Side-chain swaps in a minibinder against bacteriophage Gp15 protein

The target was bacteriophage Gp15 protein: MIGQLPKELNINGVKRAIRSDFRVALLIFQAWNDPELTEQEKSIVMLDCLYEDLETATEEDYQTLLEQAVCFLNGGEDSQQQKQPKKTMDWEQDEKLIFSAVNKVANIETRAVEYLHWWTFLSYFNEIGEGLFTTVLNIRSKQNKGKKLDKAEKDFYRENKSLIDLKHKYSAEEQAEIDKLNELLNS

The starting minibinder was: MNFIDGNKDLLNGKYSLDEMLELLSEGGSAGLKFLVRVLKEFKKSGISKSSSEIKMITIIINLVKNSKKYKKPPTKEQLELVKELEKLIKE

Co-folded model of the target and the binder:
């Protein structure tokens, strides 16, 4: 049906209501970007956040629940053809830039509305025009691909390095291993 | 755009829901912390908790508290997080 924004997902013939507000999607992405969580913990968080009620769900539904949740959160696209070489944005680090740009497209403060469907928010996000956030994204994209920055981009990068450089998040275990390696290299 | 990377690997983990809840209760504090965060964010947003969510969180709370099954006592941090979860499911 053209023009529909899904508020339920079909799970093995059962229509299951979802929390389709964009804030729920962003919360799930925060779980997926948390290096302390296992993949199993991330799945539990995703299912708990997205589906309103799973009381009647059975073990046979689990794979479909995950597949349909992932599909919805990725904007309804089949993720099997997505090959992202490197990350160009981070929802937490870039929060101020993202909402500034999205709110300009939407002409409202999206964080102040009671409800905004995730796909509607995503449509605003995908329509972000020229501005600070897209400048940051373009520089990161060029750096990821090994492309040269022009003079204006180099000047901007030099002045805004901490804004542009994605901060890598490590688990406590990963950080301890890095610290051991650094101690060996500095000895 | 791919917001959820590595999703194909999730389909290789064939755990029952009960096994998933047990893993969360046996893990460190990170999963419990994130559930506390979810409940706090839902409260701020006026999002109601379903009876199935309350049941699931109650199961997790009981698994942490009754760690005899896992032969490992809960940490102080886990008990504090469980206490917070109990508070949050009551509103």
């Amino acid at each position: 049906m053209i023009g529909q924004l899904p508020k339920e997902l079909n799970i093995n013939g059962v229509k299951r209501a979802i929390r389709s507000d964009f804030r729920v999607a962003l919360l799930i992405f925060q779980a997926w970007n948390d290096p302390e969580l296992t993949e199993q913990e991330k799945s539990i968080v995703m299912l708990d956040c997205l589906y309103e009620d799973l009381e009647t769900a059975t073990e046979e539904d689990y794979q479909t629940l995950l597949e349909q949740a992932v599909c919805f959160l990725n904007g309804g696209e089949d993720s099997q053809q997505q090959k992202q070489p490197k990350k160009t944005m981070d929802w937490e680090q870039d929060e101020k830039l993202i909402f500034s740009a999205v709110n300009k497209v939407a002409n409202i403060e999206t964080r102040a509305v009671e409800y905004l469907h995730w796909w509607t928010f995503l449509s605003y996000f995908n329509e972000i025009g020229e501005g600070l956030f897209t400048t940051v994204l373009n520089i990161r994209s060029k750096q990821n691909k090994g492309k040269k920055l022009d003079k204006a981009e180099k000047d901007f990068y030099r002045e805004n390095k901490s804004l542009i450089d994605l901060k890598h998040k490590y688990s406590a275990e990963e950080q301890a291993e890095i610290d051991k390696l650094n101690e060996l290299l500095n000895s | 755009m791919n917001f959820i990377d590595g999703n194909k690997d999730l389909l290789n983990g064939k755990y029952s829901l009960d096994e998933m809840l047990e893993l969360l209760s046996e893990g460190g504090s990170a999963g419990l912390k994130f559930l506390v965060r979810v409940l706090k964010e839902f409260k701020k947003s006026g999002i109601s908790k379903s009876s199935s969510e309350i049941k699931m969180i109650t199961i997790i709370i009981n698994l942490v508290k009754n760690s005899k099954k896992y032969k490992k006592p809960p940490t102080k941090e886990q008990l504090e997080l469980v206490k917070e979860l109990e508070k949050l499911i009551k509103e």

All structures and binding changes described here were computed, not measured.

In terms of binding the target, the first swap, G31R, presumably made the binder far inferior to the starting design. G31 sat in the binder's second helix, just grazing target L37 and E41, and with arginine there the complex could not be modeled reliably. A likely reading is that this spot had no room for a long side chain, even with an opposite charge nearby. The start remained the template, meaning the best design so far and the basis for the next step.

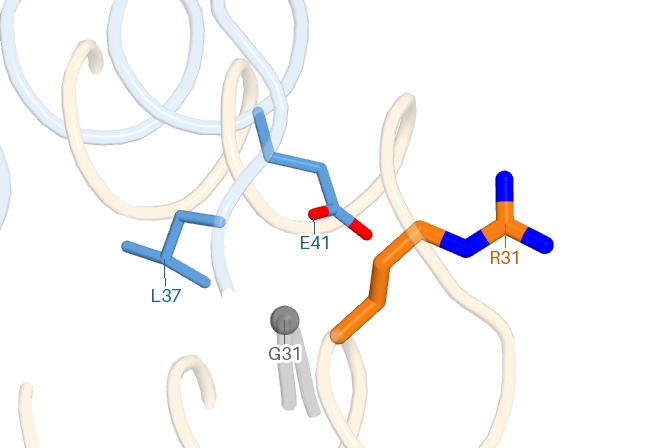
G31R laid onto the template's pose near target L37 and E41, with the old side chain gray, the new one orange and target residues blue. Here and below, any dashes link polar atoms that lie close in one sampled model; only those that persist from model to model count as bonds in the text.

The next step modeled F42W, also in the second helix, and it appeared to impair binding severely. The phenylalanine had rested against target R19 and C49, whereas the tryptophan variant had no dependable placement. Both are aromatic, so the larger ring may simply have fitted badly. The template kept F42.

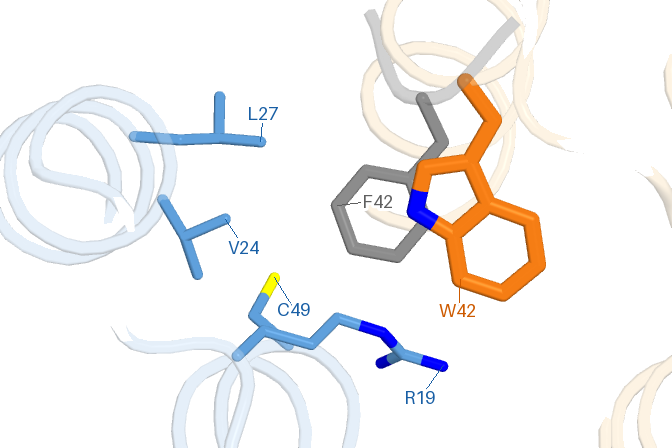
F42W laid onto the template's pose, with target R19, V24, L27 and C49.

Relative to the template, L23A in the first helix made the predicted interaction much stronger. Alanine lay against target Q40, as leucine had. Elsewhere, binder Y15 gained a hydrogen bond to target E39, and binder E41 lost contact with target L27. The smaller side chain perhaps let the helix settle more comfortably against the target. This variant became the template.

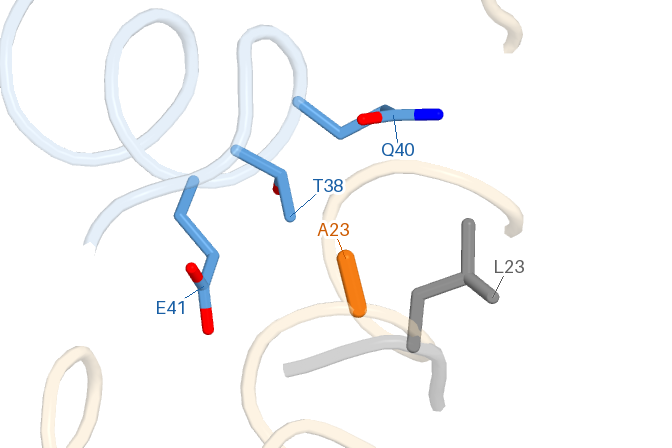
L23A with target T38, Q40 and E41.

The variant combining F3V, D5L and F34L was predicted to bind far less strongly. In the binder's opening loop, F3 had nestled among target F29, W91, W118 and L122, with a backbone hydrogen bond to N74, while D5 only skimmed target W32 and Q84. F34, in the second helix, had covered target L27, Q30, A31, L37 and V45. No trustworthy complex emerged for the variant. Shrinking two well-packed rings was a plausible cause, but the swaps were not tested separately, and all three were dropped.

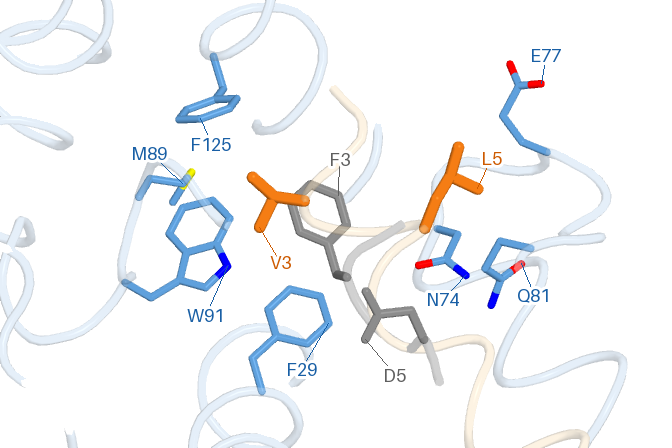
F3V and D5L laid onto the template's pose, with target F29, N74, E77, Q81, M89, W91 and F125.

For predicted binding, F42R left the binder far inferior to the template. Arginine gave up the ring's contacts with target R19 and C49 and only brushed target Q30 as the binder shifted position. The hydrogen bonds from binder Y15 to target E39 and from binder L17 to target E59 also went, despite some new packing. A positive charge probably sat poorly beside target R19. Together with the tryptophan result, this suggested a site suited to an uncharged ring of modest size, and F42 stayed.

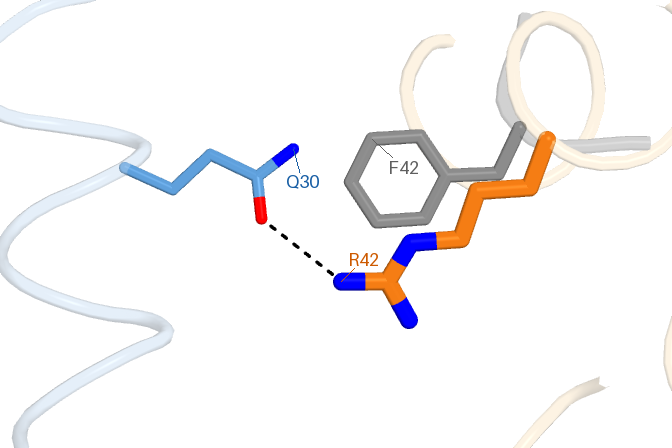
F42R with target Q30, the old binder laid onto the new pose.

Modeling E53Q, in the third helix, appeared to leave binding about the same. The glutamate had formed a salt bridge with target R19 while sitting close to the like-charged target D48. Glutamine lost the bridge but hydrogen-bonded to D48, so the loss and the relief may have cancelled out. The template was unchanged.

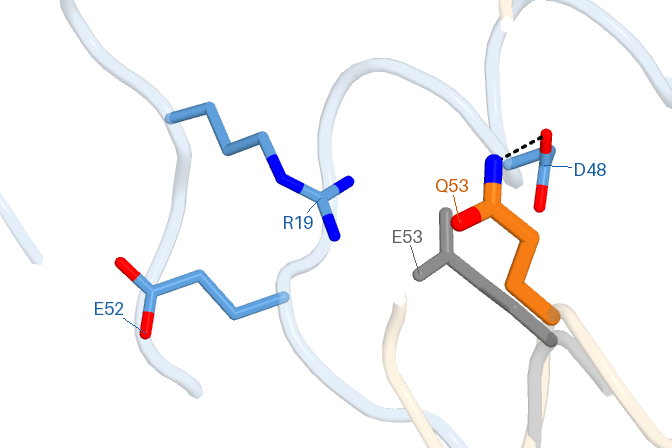
E53Q with target R19, D48 and E52.

Compared with the template, L10I, S48K and M56H together made the computed interaction stronger. In the opening loop, I10 kept leucine's contacts with target W32 and S43 and traded L66 for E39. Binder K48, in a later loop, made a backbone hydrogen bond to target R19, which serine had hardly reached. In the third helix, H56 lost methionine's contact with target I44 but added a hydrogen bond to target D48, a sensible pairing of donor and carboxylate. The salt bridge from binder K55 to target E55 disappeared. No single swap could be credited, and all three entered the template.

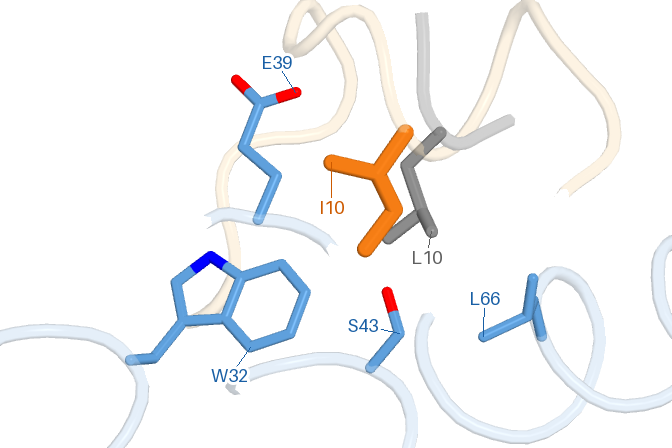
L10I with target W32, E39, S43 and L66.

The variant carrying D5E, A23T and E53G was expected to bind much less strongly. Binder residue 5 stayed at the fringe near target W32, and T23 touched target T38 as well as Q40. G53 lost both the salt bridge to target R19 and the packing against D48. Since glutamine had managed without that bridge, the lost packing, glycine's tendency to loosen helices or the added bulk at 23 seemed likelier causes, though this step could not separate them. None of the swaps was kept.

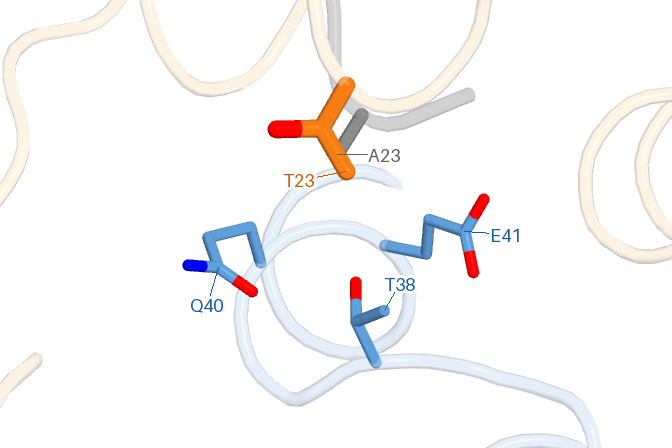
A23T with target T38, Q40 and E41.

As modeled, F3M, S16Y and R37D produced a binder far inferior to the template, with no reliable placement on the target. Binder F3 had occupied the hydrophobic patch around target W91 and W118, while loop residue S16 had only slight contact with target E59. R37, in the second helix, had a hydrogen bond to target Q30 and a salt bridge to target E92, which aspartate would tend to repel. Losing the ring or reversing the charge could each have mattered, and the set was discarded.

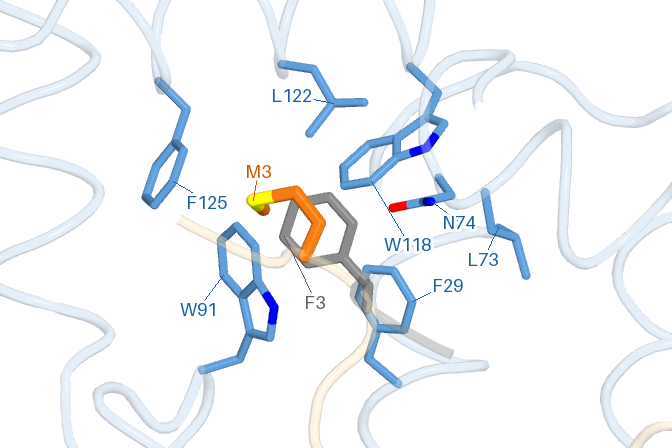
F3M with target F29, L73, N74, W91, W118, L122 and F125.

The swap modeled next was M20Q, in the first helix, and it appeared to impair binding. Methionine had lain across target Q40, S43 and I44. Glutamine kept Q40 and I44, lost S43 and hydrogen-bonded to target Y62, while binder K8 and D9 picked up contacts too. Placing a polar amide against the hydrophobic I44 may have cost more than those additions returned. M20 was retained.

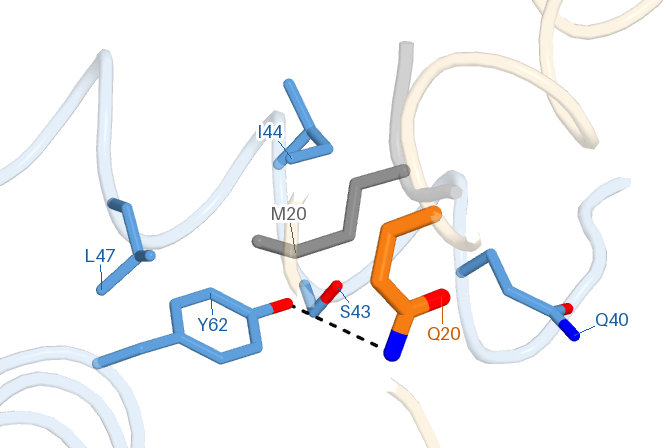
M20Q with target Q40, S43, I44, L47 and Y62.

Relative to the template, V38L in the second helix made the predicted interaction weaker. Leucine met the same target residues, L27 and C49, but its neighbors changed. Binder F34 lost target L27, which binder F42 now touched, and binder R37 lost its hydrogen bond to target Q30. The extra carbon possibly crowded an already snug face, and valine stayed.

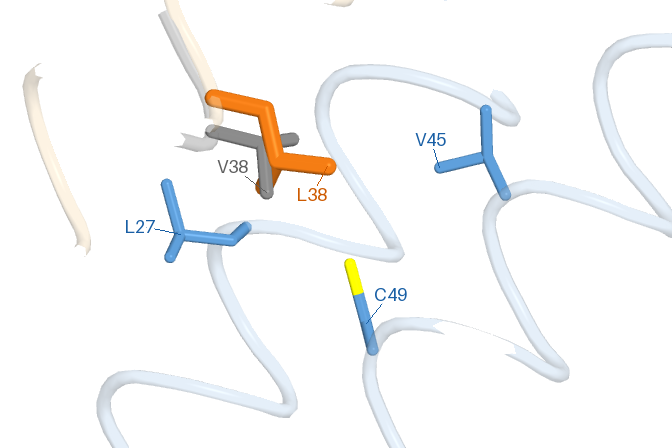
V38L with target L27, V45 and C49.

The L21M variant was computed to bind less strongly. Leucine, in the first helix, had pressed against target I44, whereas methionine scarcely reached it. The branched side chain probably filled that space better than a slender, flexible one, and the template kept it.

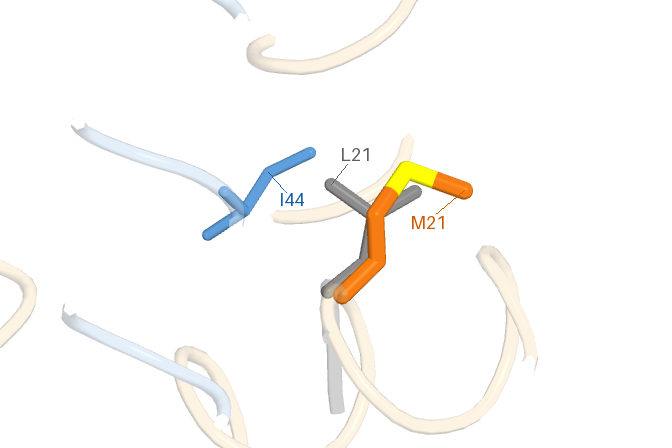
L21M with target I44.

In terms of predicted binding, I4L left the binder about on par with the template. In the opening loop, isoleucine had contacted target F29, W32, V70 and L73. Leucine held only F29 and L73, and the backbone hydrogen bonds from binder residues 3 and 4 to target N74 were lost. The contacts did not explain why this cost so little. I4 remained.

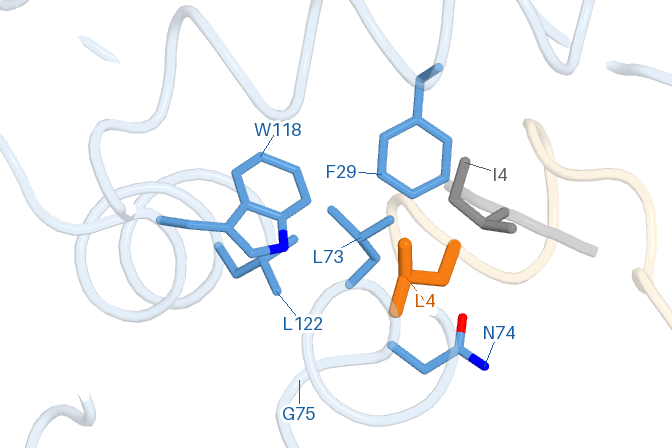
I4L with target F29, L73, N74, G75, W118 and L122, the old binder laid onto the new pose.

When A23H was modeled, it appeared to weaken binding. Histidine leaned on target Q40 just as alanine had, and binder I10 gained a contact there, so the contacts offered no clear cause. With leucine also ranking below alanine, this first-helix position seemed to prefer a small side chain. A23 stayed.

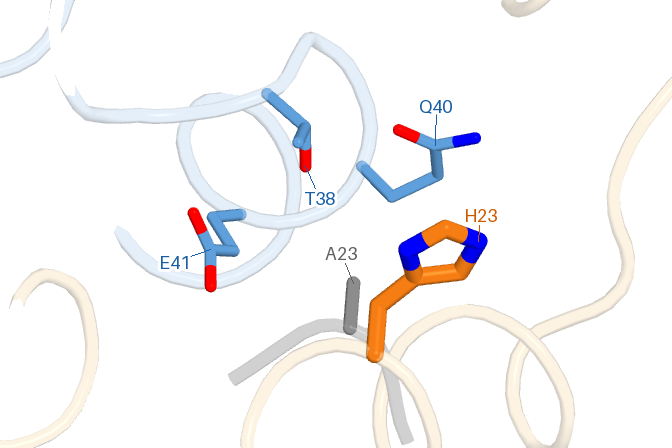
A23H with target T38, Q40 and E41.

Against the template, L24F made the predicted interaction stronger. This first-helix residue sat against target E41 and I44 both before and after the swap. With no new partners, the gain may have come from the broader ring covering the same surface more fully. The swap was kept.

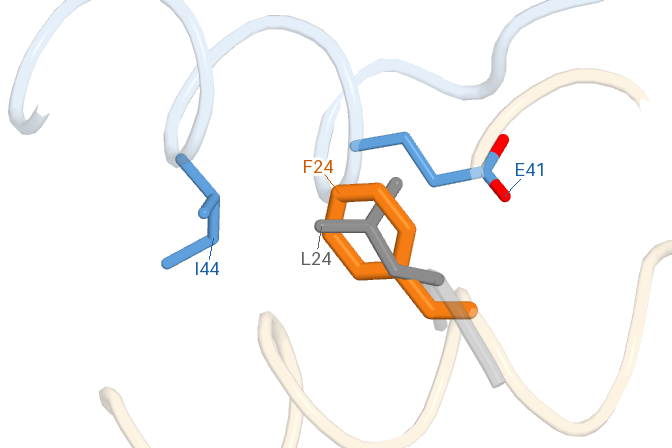
L24F with target E41 and I44.

The best design overall carried L10I, A23 in place of leucine, L24F, S48K and M56H, and it was predicted to bind far better than the start, with a confidently modeled interface. Its sequence was: MNFIDGNKDILNGKYSLDEMLEAFSEGGSAGLKFLVRVLKEFKKSGIKKSSSEIKHITIIINLVKNSKKYKKPPTKEQLELVKELEKLIKE

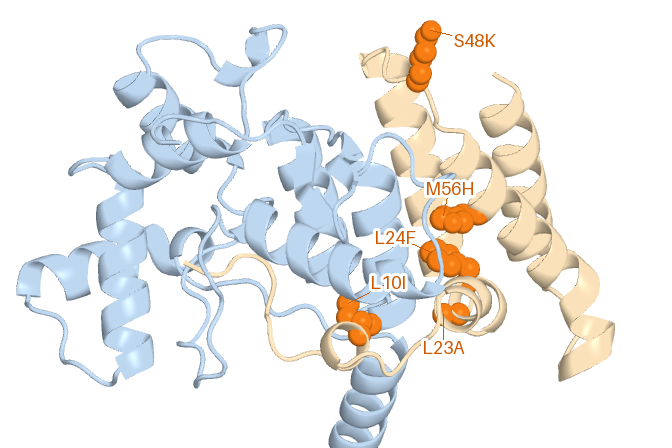
The final complex, with the target pale blue, the binder pale orange and side chains that differ from the start as orange spheres.

Taken together, the predictions favored hydrophobic anchors along the binder. In the opening loop, these were F3 at target F29, W91, W118 and L122, and isoleucine or leucine at position 4. In the second helix, F34 and a compact V38 covered the area around target L27, with F42 at target R19 and C49. The first helix did best with nonpolar M20, L21 and F24 around target I44 and a small alanine at 23.

The favored polar contacts were glutamate or glutamine at binder 53 beside target D48 and, on evidence from combined swaps only, binder R37, K48 and H56 hydrogen-bonding to target Q30, R19 and D48 respectively. The predictions argued against arginine at binder 31, extra bulk at 23 or 38, tryptophan or arginine at 42, glutamine at 20 and methionine at 21.